User: The target is a bacterial DUF2188 domain-containing protein.

Target sequence: MSWKPEVLVDGKWCANALVFATKEEAEQNARDLLMRWFVPTDSRAVESTDPVNYSYADRQLNRIEGVS

Starting binder: SEEEELSEEEKEALKERLLNQPKDVQLSPEAIALIKREELSRKEIEKLADELFNVYPPEDIENMSNLSPKEIEKLKEESKRKIYKILEKIYLPQ

A model of the two together, with the target as the first chain:
């Protein structure tokens, strides 16, 4: 079980390539993207089956080693 | 309307938003100095807008799901334009 950040762009929910282990990480990352990128109008986290590739702590992305 | 001037509170909130970047995004000292000023020329706004756009993670834009490559290119152009327009509202007074 993993979580992807999504932002609402021009009426579409869009995900980037980041996949987090927890909902809280994905929500915070999506909100930070929303705050920095003035085009999106909303943010959320959605469940995923994709392998986790990053963690997000203290507002910093950390790549998880050994994930392909 | 978009043509109305921002209140001073709204301008300060937007400046704080520009300064409050994630730790993995580093603004140059020059960009930080520009953000803190009361007014900027159009040339200064253009320079700041370019730097702000360049700190967006490419992966957040290039790999967006549900967008075609053509839509991604349009989004990049729209993002640049929107950043410039927001800076105009903040820094081009009267």
């Amino acid at each position: 079980m993993s979580w992807k950040p999504e932002v609402l762009v021009d009426g579409k929910w869009c995900a980037n390539a980041l996949v987090f282990a927890t909902k809280e990480e994905a929500e915070q990352n999506a909100r930070d993207l929303l705050m920095r990128w003035f085009v999106p109008t909303d943010s959320r986290a959605v469940e995923s089956t994709d392998p986790v590739n990053y963690s997000y702590a203290d507002r910093q992305l950390n790549r998880i080693e050994g994930v392909s | 309307s978009e043509e109305e001037e921002l209140s001073e509170e709204e301008k300060e909130a937007l400046k704080e938003r520009l300064l409050n970047q994630p730790k993995d995004v580093q603004l140059s000292p020059e960009a930080i100095a520009l953000i803190k000023r009361e007014e900027l020329s159009r040339k200064e706004i253009e320079k700041l807008a370019d730097e702000l756009f360049n700190v967006y993670p490419p992966e957040d834009i290039e790999n967006m799901s549900n967008l075609s490559p053509k839509e991604i290119e349009k989004l990049k152009e729209e993002s640049k334009r929107k950043i410039y327009k927001i800076l105009e509202k903040i820094y081009l007074p009267q």

Model: All structures and effects discussed here are computed predictions, so real binding may differ.

User: What do the binder substitutions N20D, D24Y and E78R do?

Model: This mutant is predicted to bind better and becomes the working design. The starting binder has no reliable placement, whereas this one docks. In a binder loop, D20 forms a salt bridge with target R59, while Y24 hydrogen-bonds to target R36 and rests against target Y56 and L61. In helix 4, R78 pairs with target D10. Complementary charges and aromatic packing plausibly help, though no substitution is tested alone.

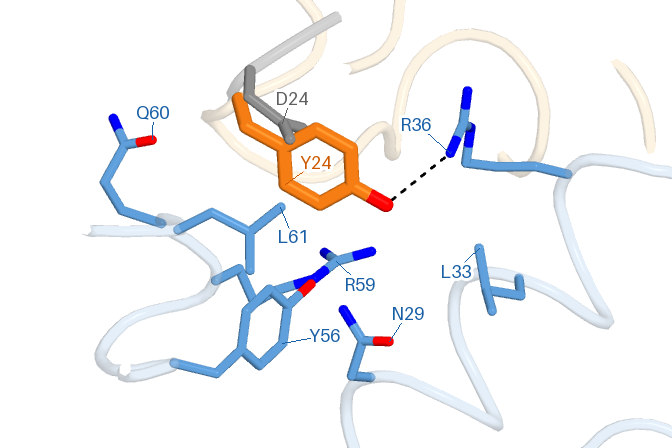
D24Y near target R36, Y56 and L61, with the old side chain gray, the new one orange and target residues blue. Here and below, any dashes link polar atoms that lie close in one sampled model; the text goes by what most predictions agree on, which may be fewer bonds.

User: What about E59L with K82S?

Model: Predicted binding is essentially unchanged, and neither is kept. In helix 3, E59 touches target L18, but leucine finds no lasting partner. In helix 4, shortening K82 to serine leaves little contact with target F38. Binder Y56 gains contacts with target R36 and F38, which may compensate.

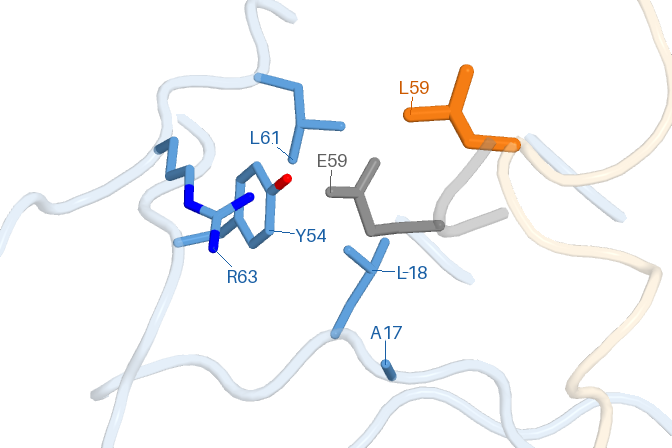
E59L near target A17, L18 and Y54.

User: And Y56G with P57L, in the binder's helix 3?

Model: Computed binding goes up, and both join the working design. Glycine gives up most of the tyrosine's contact with target R36, but L57 settles against target W37, where proline had no steady partner. Binder Y24 also leans onto target R36. Covering the tryptophan with a hydrophobic side chain may outweigh the lost ring.

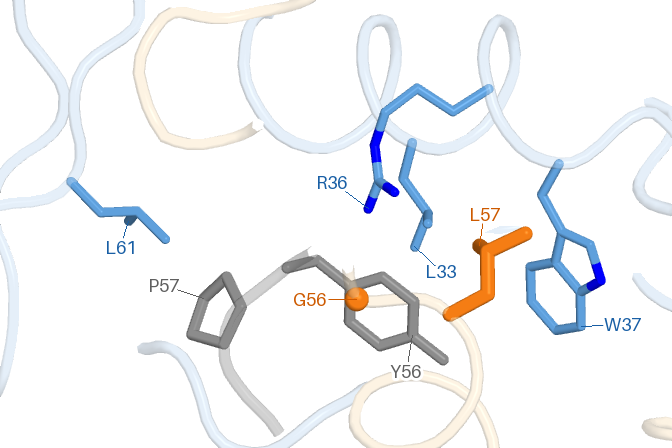
Y56G and P57L beside target R36 and W37.

User: How do R17V, Y24D and S65D fare together?

Model: Predicted binding is much weaker, so they are dropped. In helix 1, R17 hydrogen-bonds to the backbone of target M35 and lies against M35 and F38; valine loses all of this. D24 retains target L61 but loses R36 and Y56. In a binder loop, D65 keeps the backbone pairing with target A15 without serine's side-chain hydrogen bond. Any of these losses could contribute.

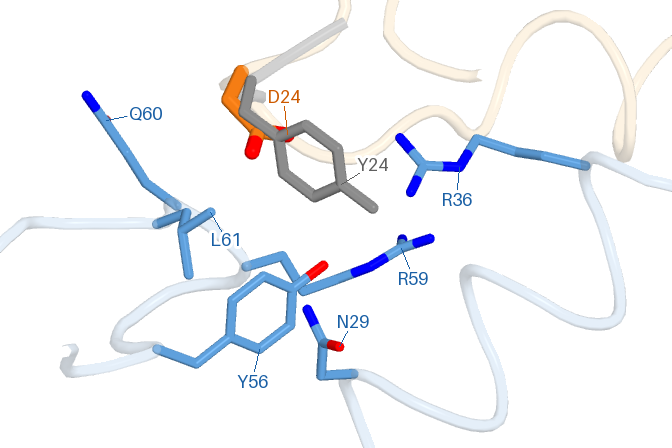
Y24D among target R36, Y56 and L61.

User: What happens with G56E and E71W?

Model: The pair is predicted to destabilize the complex and is not kept. Binder G56 grazes target R36, while glutamate makes no lasting contact. In helix 4, E71W trades a salt bridge with target K12 for packing against V9 and K12, and binder N66 loses its hydrogen bond to target W13. The ring may be a poor replacement for the charge pair.

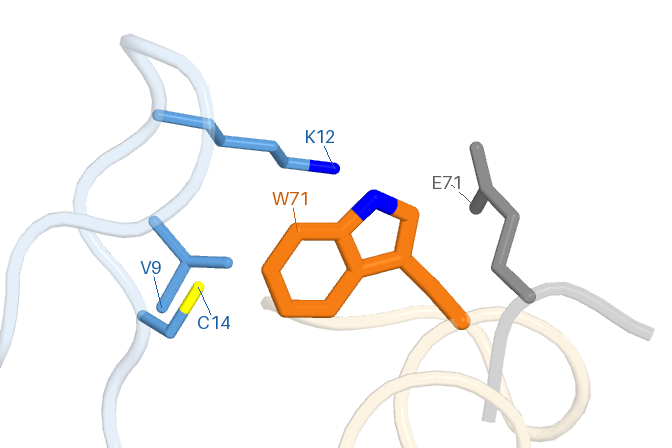
E71W beside target V9, K12 and C14.

User: What does P29K do alone?

Model: Computed binding goes down, so the working design keeps proline. Neither residue at this helix 2 position steadily touches the target. Binder Y24 gains a backbone hydrogen bond to target Q60, so the contacts do not explain the decline.

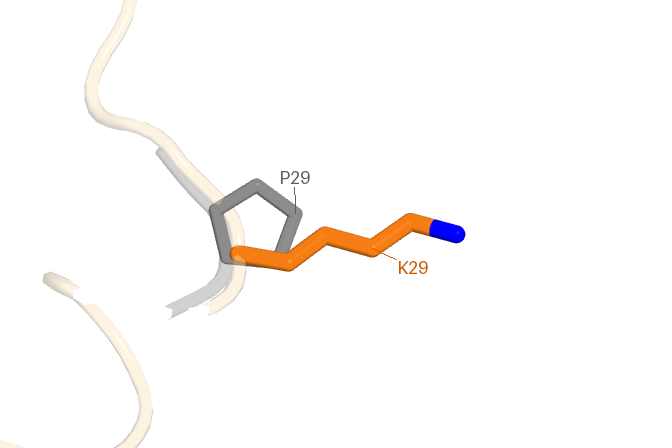
P29K, with no target residue close enough to draw.

User: And P22S with I86W?

Model: This mutant is predicted to bind far worse and is discarded. Binder loop residue P22 sits against target D32 and R36, and I86 in helix 4 meets target F38. With both replaced, the binder can no longer be placed reliably. Serine may loosen the loop, or tryptophan may crowd the phenylalanine.

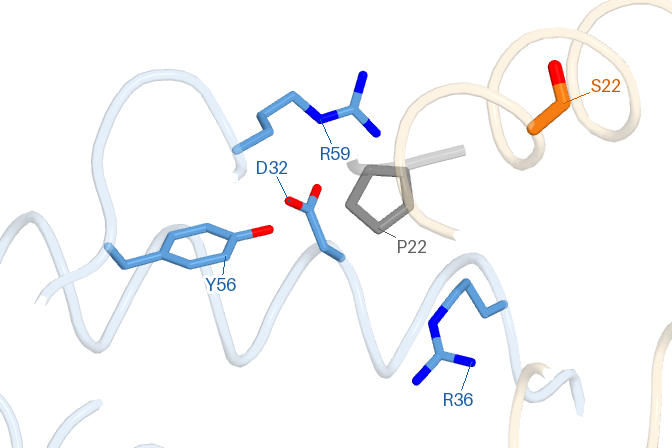
P22S, laid onto the earlier design's pose, near target D32, R36 and R59.

User: What about P58K?

Model: Predicted binding is improved, and K58 is carried forward. Neither proline nor lysine has a steady target partner here. Nearby, however, the backbone of binder G56 now hydrogen-bonds to target R36, and binder L57 also meets that arginine, while binder P22 and Y24 stop packing against it. Removing proline may let helix 3 settle differently, an indirect benefit.

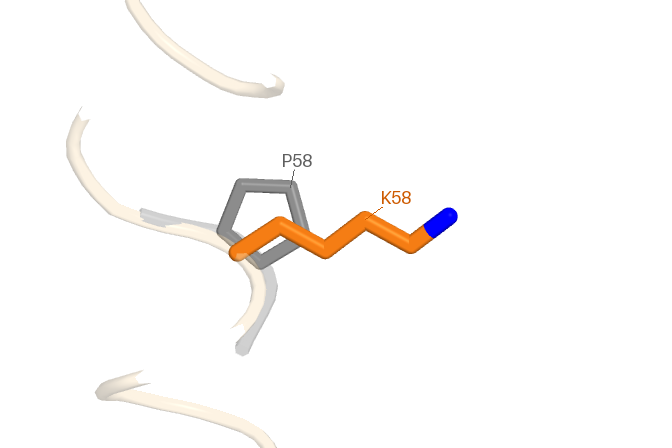
P58K, with no target residue within drawing range.

User: What comes of L14M, Y24D and S79T?

Model: Computed binding stays about level, and the working design stands. D24 loses tyrosine's contacts with target R36 and Y56 but hydrogen-bonds to the backbone of target L61. In helix 1, M14 engages target F38 more fully than leucine does. In helix 4, T79 keeps serine's hydrogen bond to target W37 and adds packing. Gains may offset losses, so tyrosine at 24 appears replaceable in this setting.

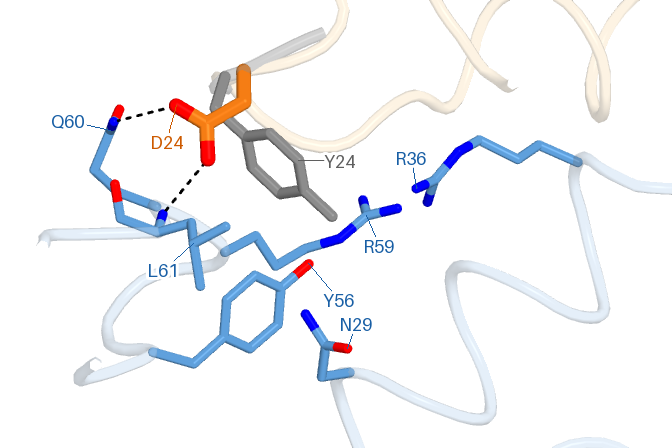
Y24D near target R36, Q60 and L61.

User: How about K23Y with L57K?

Model: Predicted binding is greatly reduced, and neither is adopted. Binder loop residue K23 forms a salt bridge with target D58 and pairs with the backbone of target R59, while L57 covers target R36 and W37. The mutant has no dependable docking arrangement. Losing the charge pair could be responsible, as could putting lysine beside an arginine.

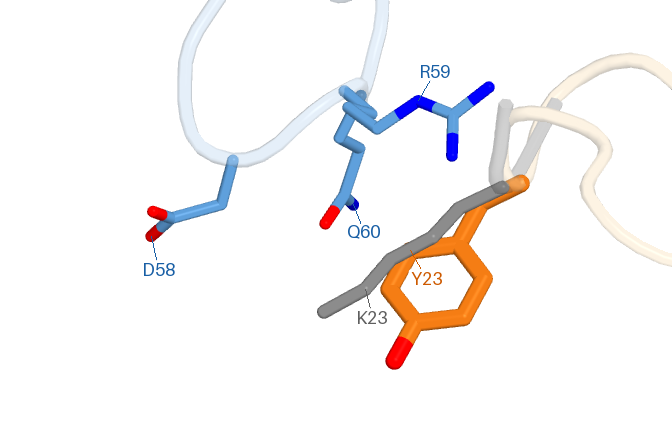
K23Y beside target D58, R59 and Q60.

User: And G56D with R78Q?

Model: Computed binding falls sharply, so both are rejected. D56 forms a salt bridge with target R36 in place of glycine's backbone hydrogen bond, while binder Y24 loses its hold on target R36 and Y56. Neutral Q78 gives up the salt bridge to target D10 and only brushes V39. The new charge pair apparently cannot repay these losses.

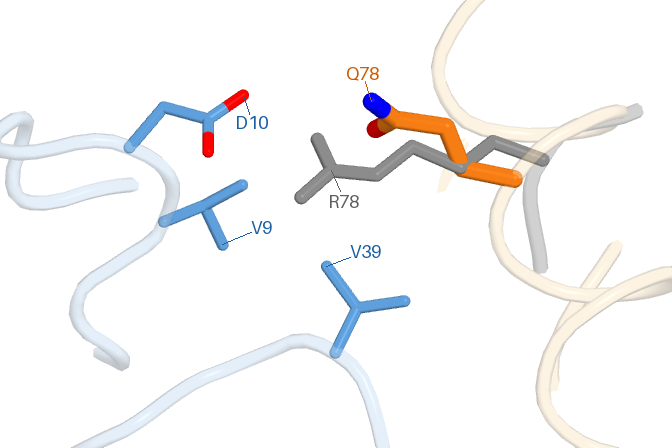
R78Q near target V9, D10 and V39.

User: What do N63Q and M64W do?

Model: They are predicted to destabilize the complex severely and are left out. Position 63 in helix 3 only skims the target either way. Binder loop residue M64 fits against target C14, A15, N16 and W37. Tryptophan also reaches target V7 and L33, but binder S65 loses its side-chain hydrogen bond to target A15. The bulk may distort the loop despite the broader contact.

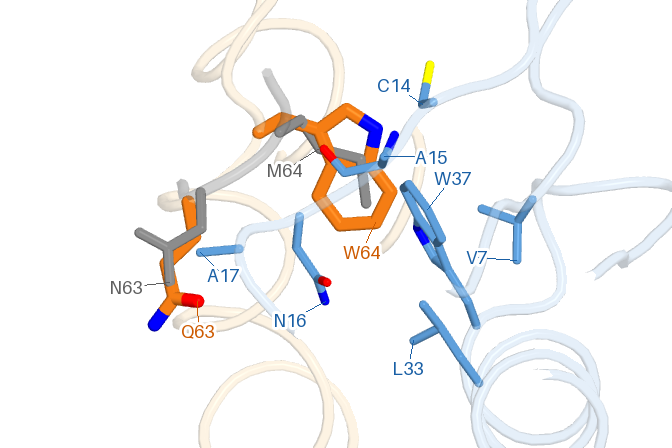
M64W and N63Q near target C14, A15, N16 and W37.

User: What about R17E with K23Y?

Model: Predicted binding is far weaker, and the working design stays as it is. The binder again lacks a reliable placement. It gives up both the arginine that reaches target M35 and F38 and the lysine that pairs with target D58. Both mutants containing K23Y lose their docking, which casts suspicion on it without isolating it.

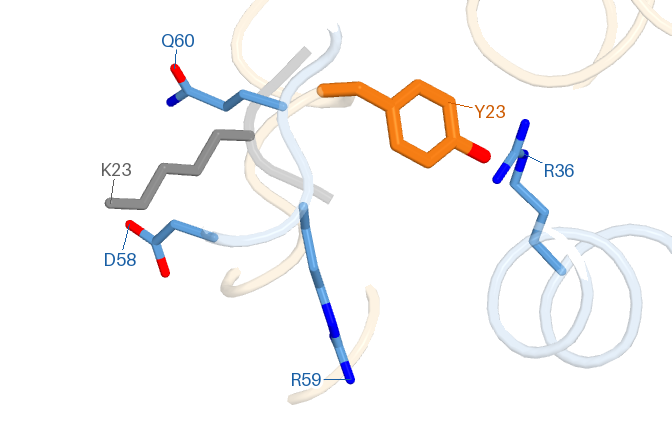
K23Y near target R36, D58 and R59.

User: How does S79Q fare alone?

Model: It is predicted to bind much worse, so serine stays. Glutamine preserves the hydrogen bond to target W37, presses against W37 and V39, and bonds to the target backbone at F38 and V39. These added contacts do not explain the drop. Since threonine is tolerated in a combined mutant, the site may have room only for a short side chain.

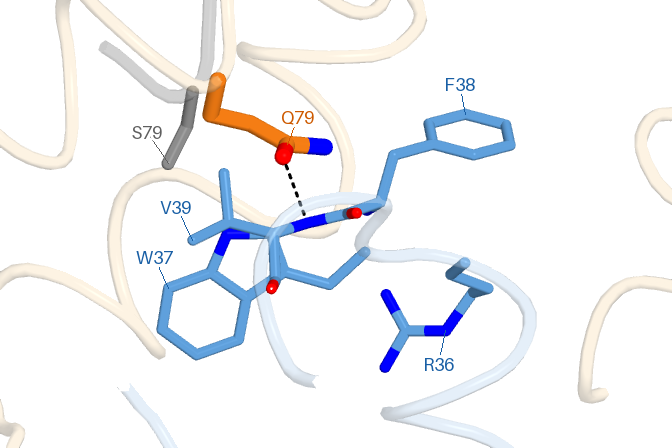
S79Q beside target W37, F38 and V39.

User: And P29K together with S65D?

Model: This pair is predicted to stabilize the complex and enters the working design. K29 still has no steady target contact. D65 keeps the backbone pairing with target A15 and exchanges serine's side-chain hydrogen bond for packing. Aspartate might benefit from nearby target K4, but no salt bridge appears. Although P29K alone lowers computed binding, that comparison predates P58K, so S65D cannot take sole credit.

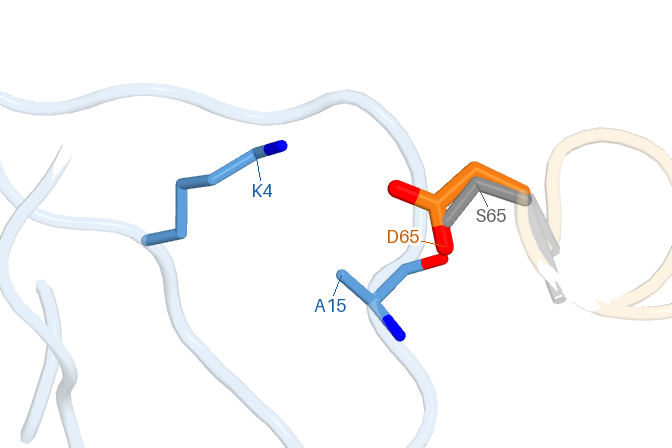
S65D near target K4 and A15.

User: What does I83T do?

Model: Predicted binding is stronger, and T83 is kept. In helix 4, isoleucine makes only glancing contact with target F38, whereas threonine nestles against it. The smaller branched side chain may let the helix sit more snugly against the ring.

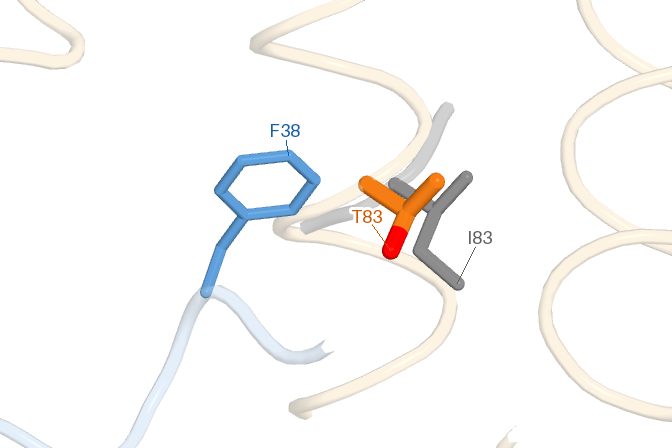
I83T beside target F38.

User: And R17V with M64F?

Model: Computed binding drops steeply, and neither is retained. V17 still touches target M35 but loses F38 and arginine's hydrogen bonds to the target backbone at L34 and M35. Binder L18 also leaves target F38. F64 adds target V7 and A15 to methionine's contacts. Every mutant replacing R17 or putting a ring at 64 fares badly, so either substitution could be responsible.

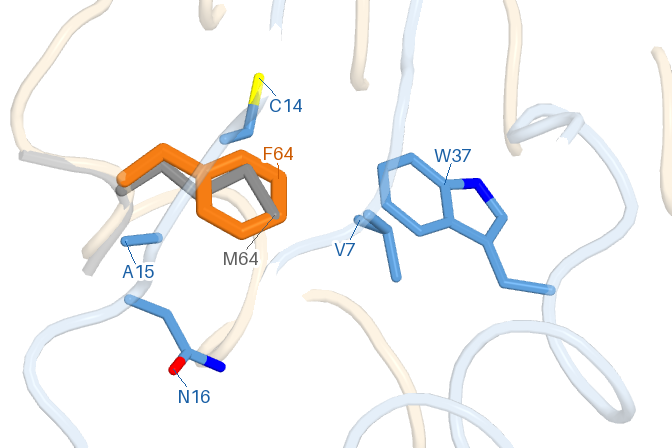
M64F among target V7, C14, N16 and W37.

User: Which design is best overall?

Model: It carries N20D, D24Y, P29K, Y56G, P57L, P58K, S65D, E78R and I83T. It is predicted to bind far better than the start, with a confidently modelled interface.

Final binder: SEEEELSEEEKEALKERLLDQPKYVQLSKEAIALIKREELSRKEIEKLADELFNVGLKEDIENMDNLSPKEIEKLKERSKRKTYKILEKIYLPQ

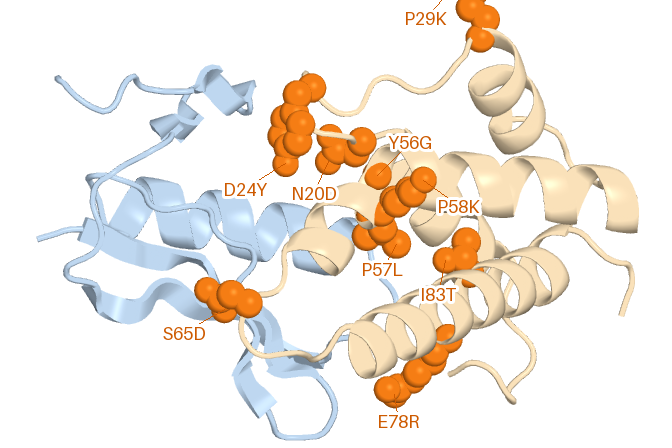
The whole final complex, with the target pale blue, the binder pale orange and side chains that differ from the start as orange spheres.

User: What does this target want from a binder?

Model: The predictions favor close packing around target W37 and F38. Binder L57, I61, M64 and L75 give W37 hydrophobic cover, with small S79 supplying a hydrogen bond. Binder L18, K82, T83 and I86 surround F38, as does R17, whose long side chain also bonds to the target backbone.

Around that core, they favor complementary charges: binder D20 with target R59, K23 with target D58, D60 with target R36, and R78 with target D10. Binder Y24 and the G56 backbone also engage target R36, while binder K23 and D65 pair with the target backbone.

They disfavor glutamine at binder position 79 and, on the less certain evidence of combined substitutions, aromatic residues at 64, acidic residues at 56, the P22S and I86W pair, and replacing R17, K23, L57 or R78. Extra contacts alone do not ensure stronger predicted binding; side chains apparently need to fit the available space and preserve their neighbors' interactions.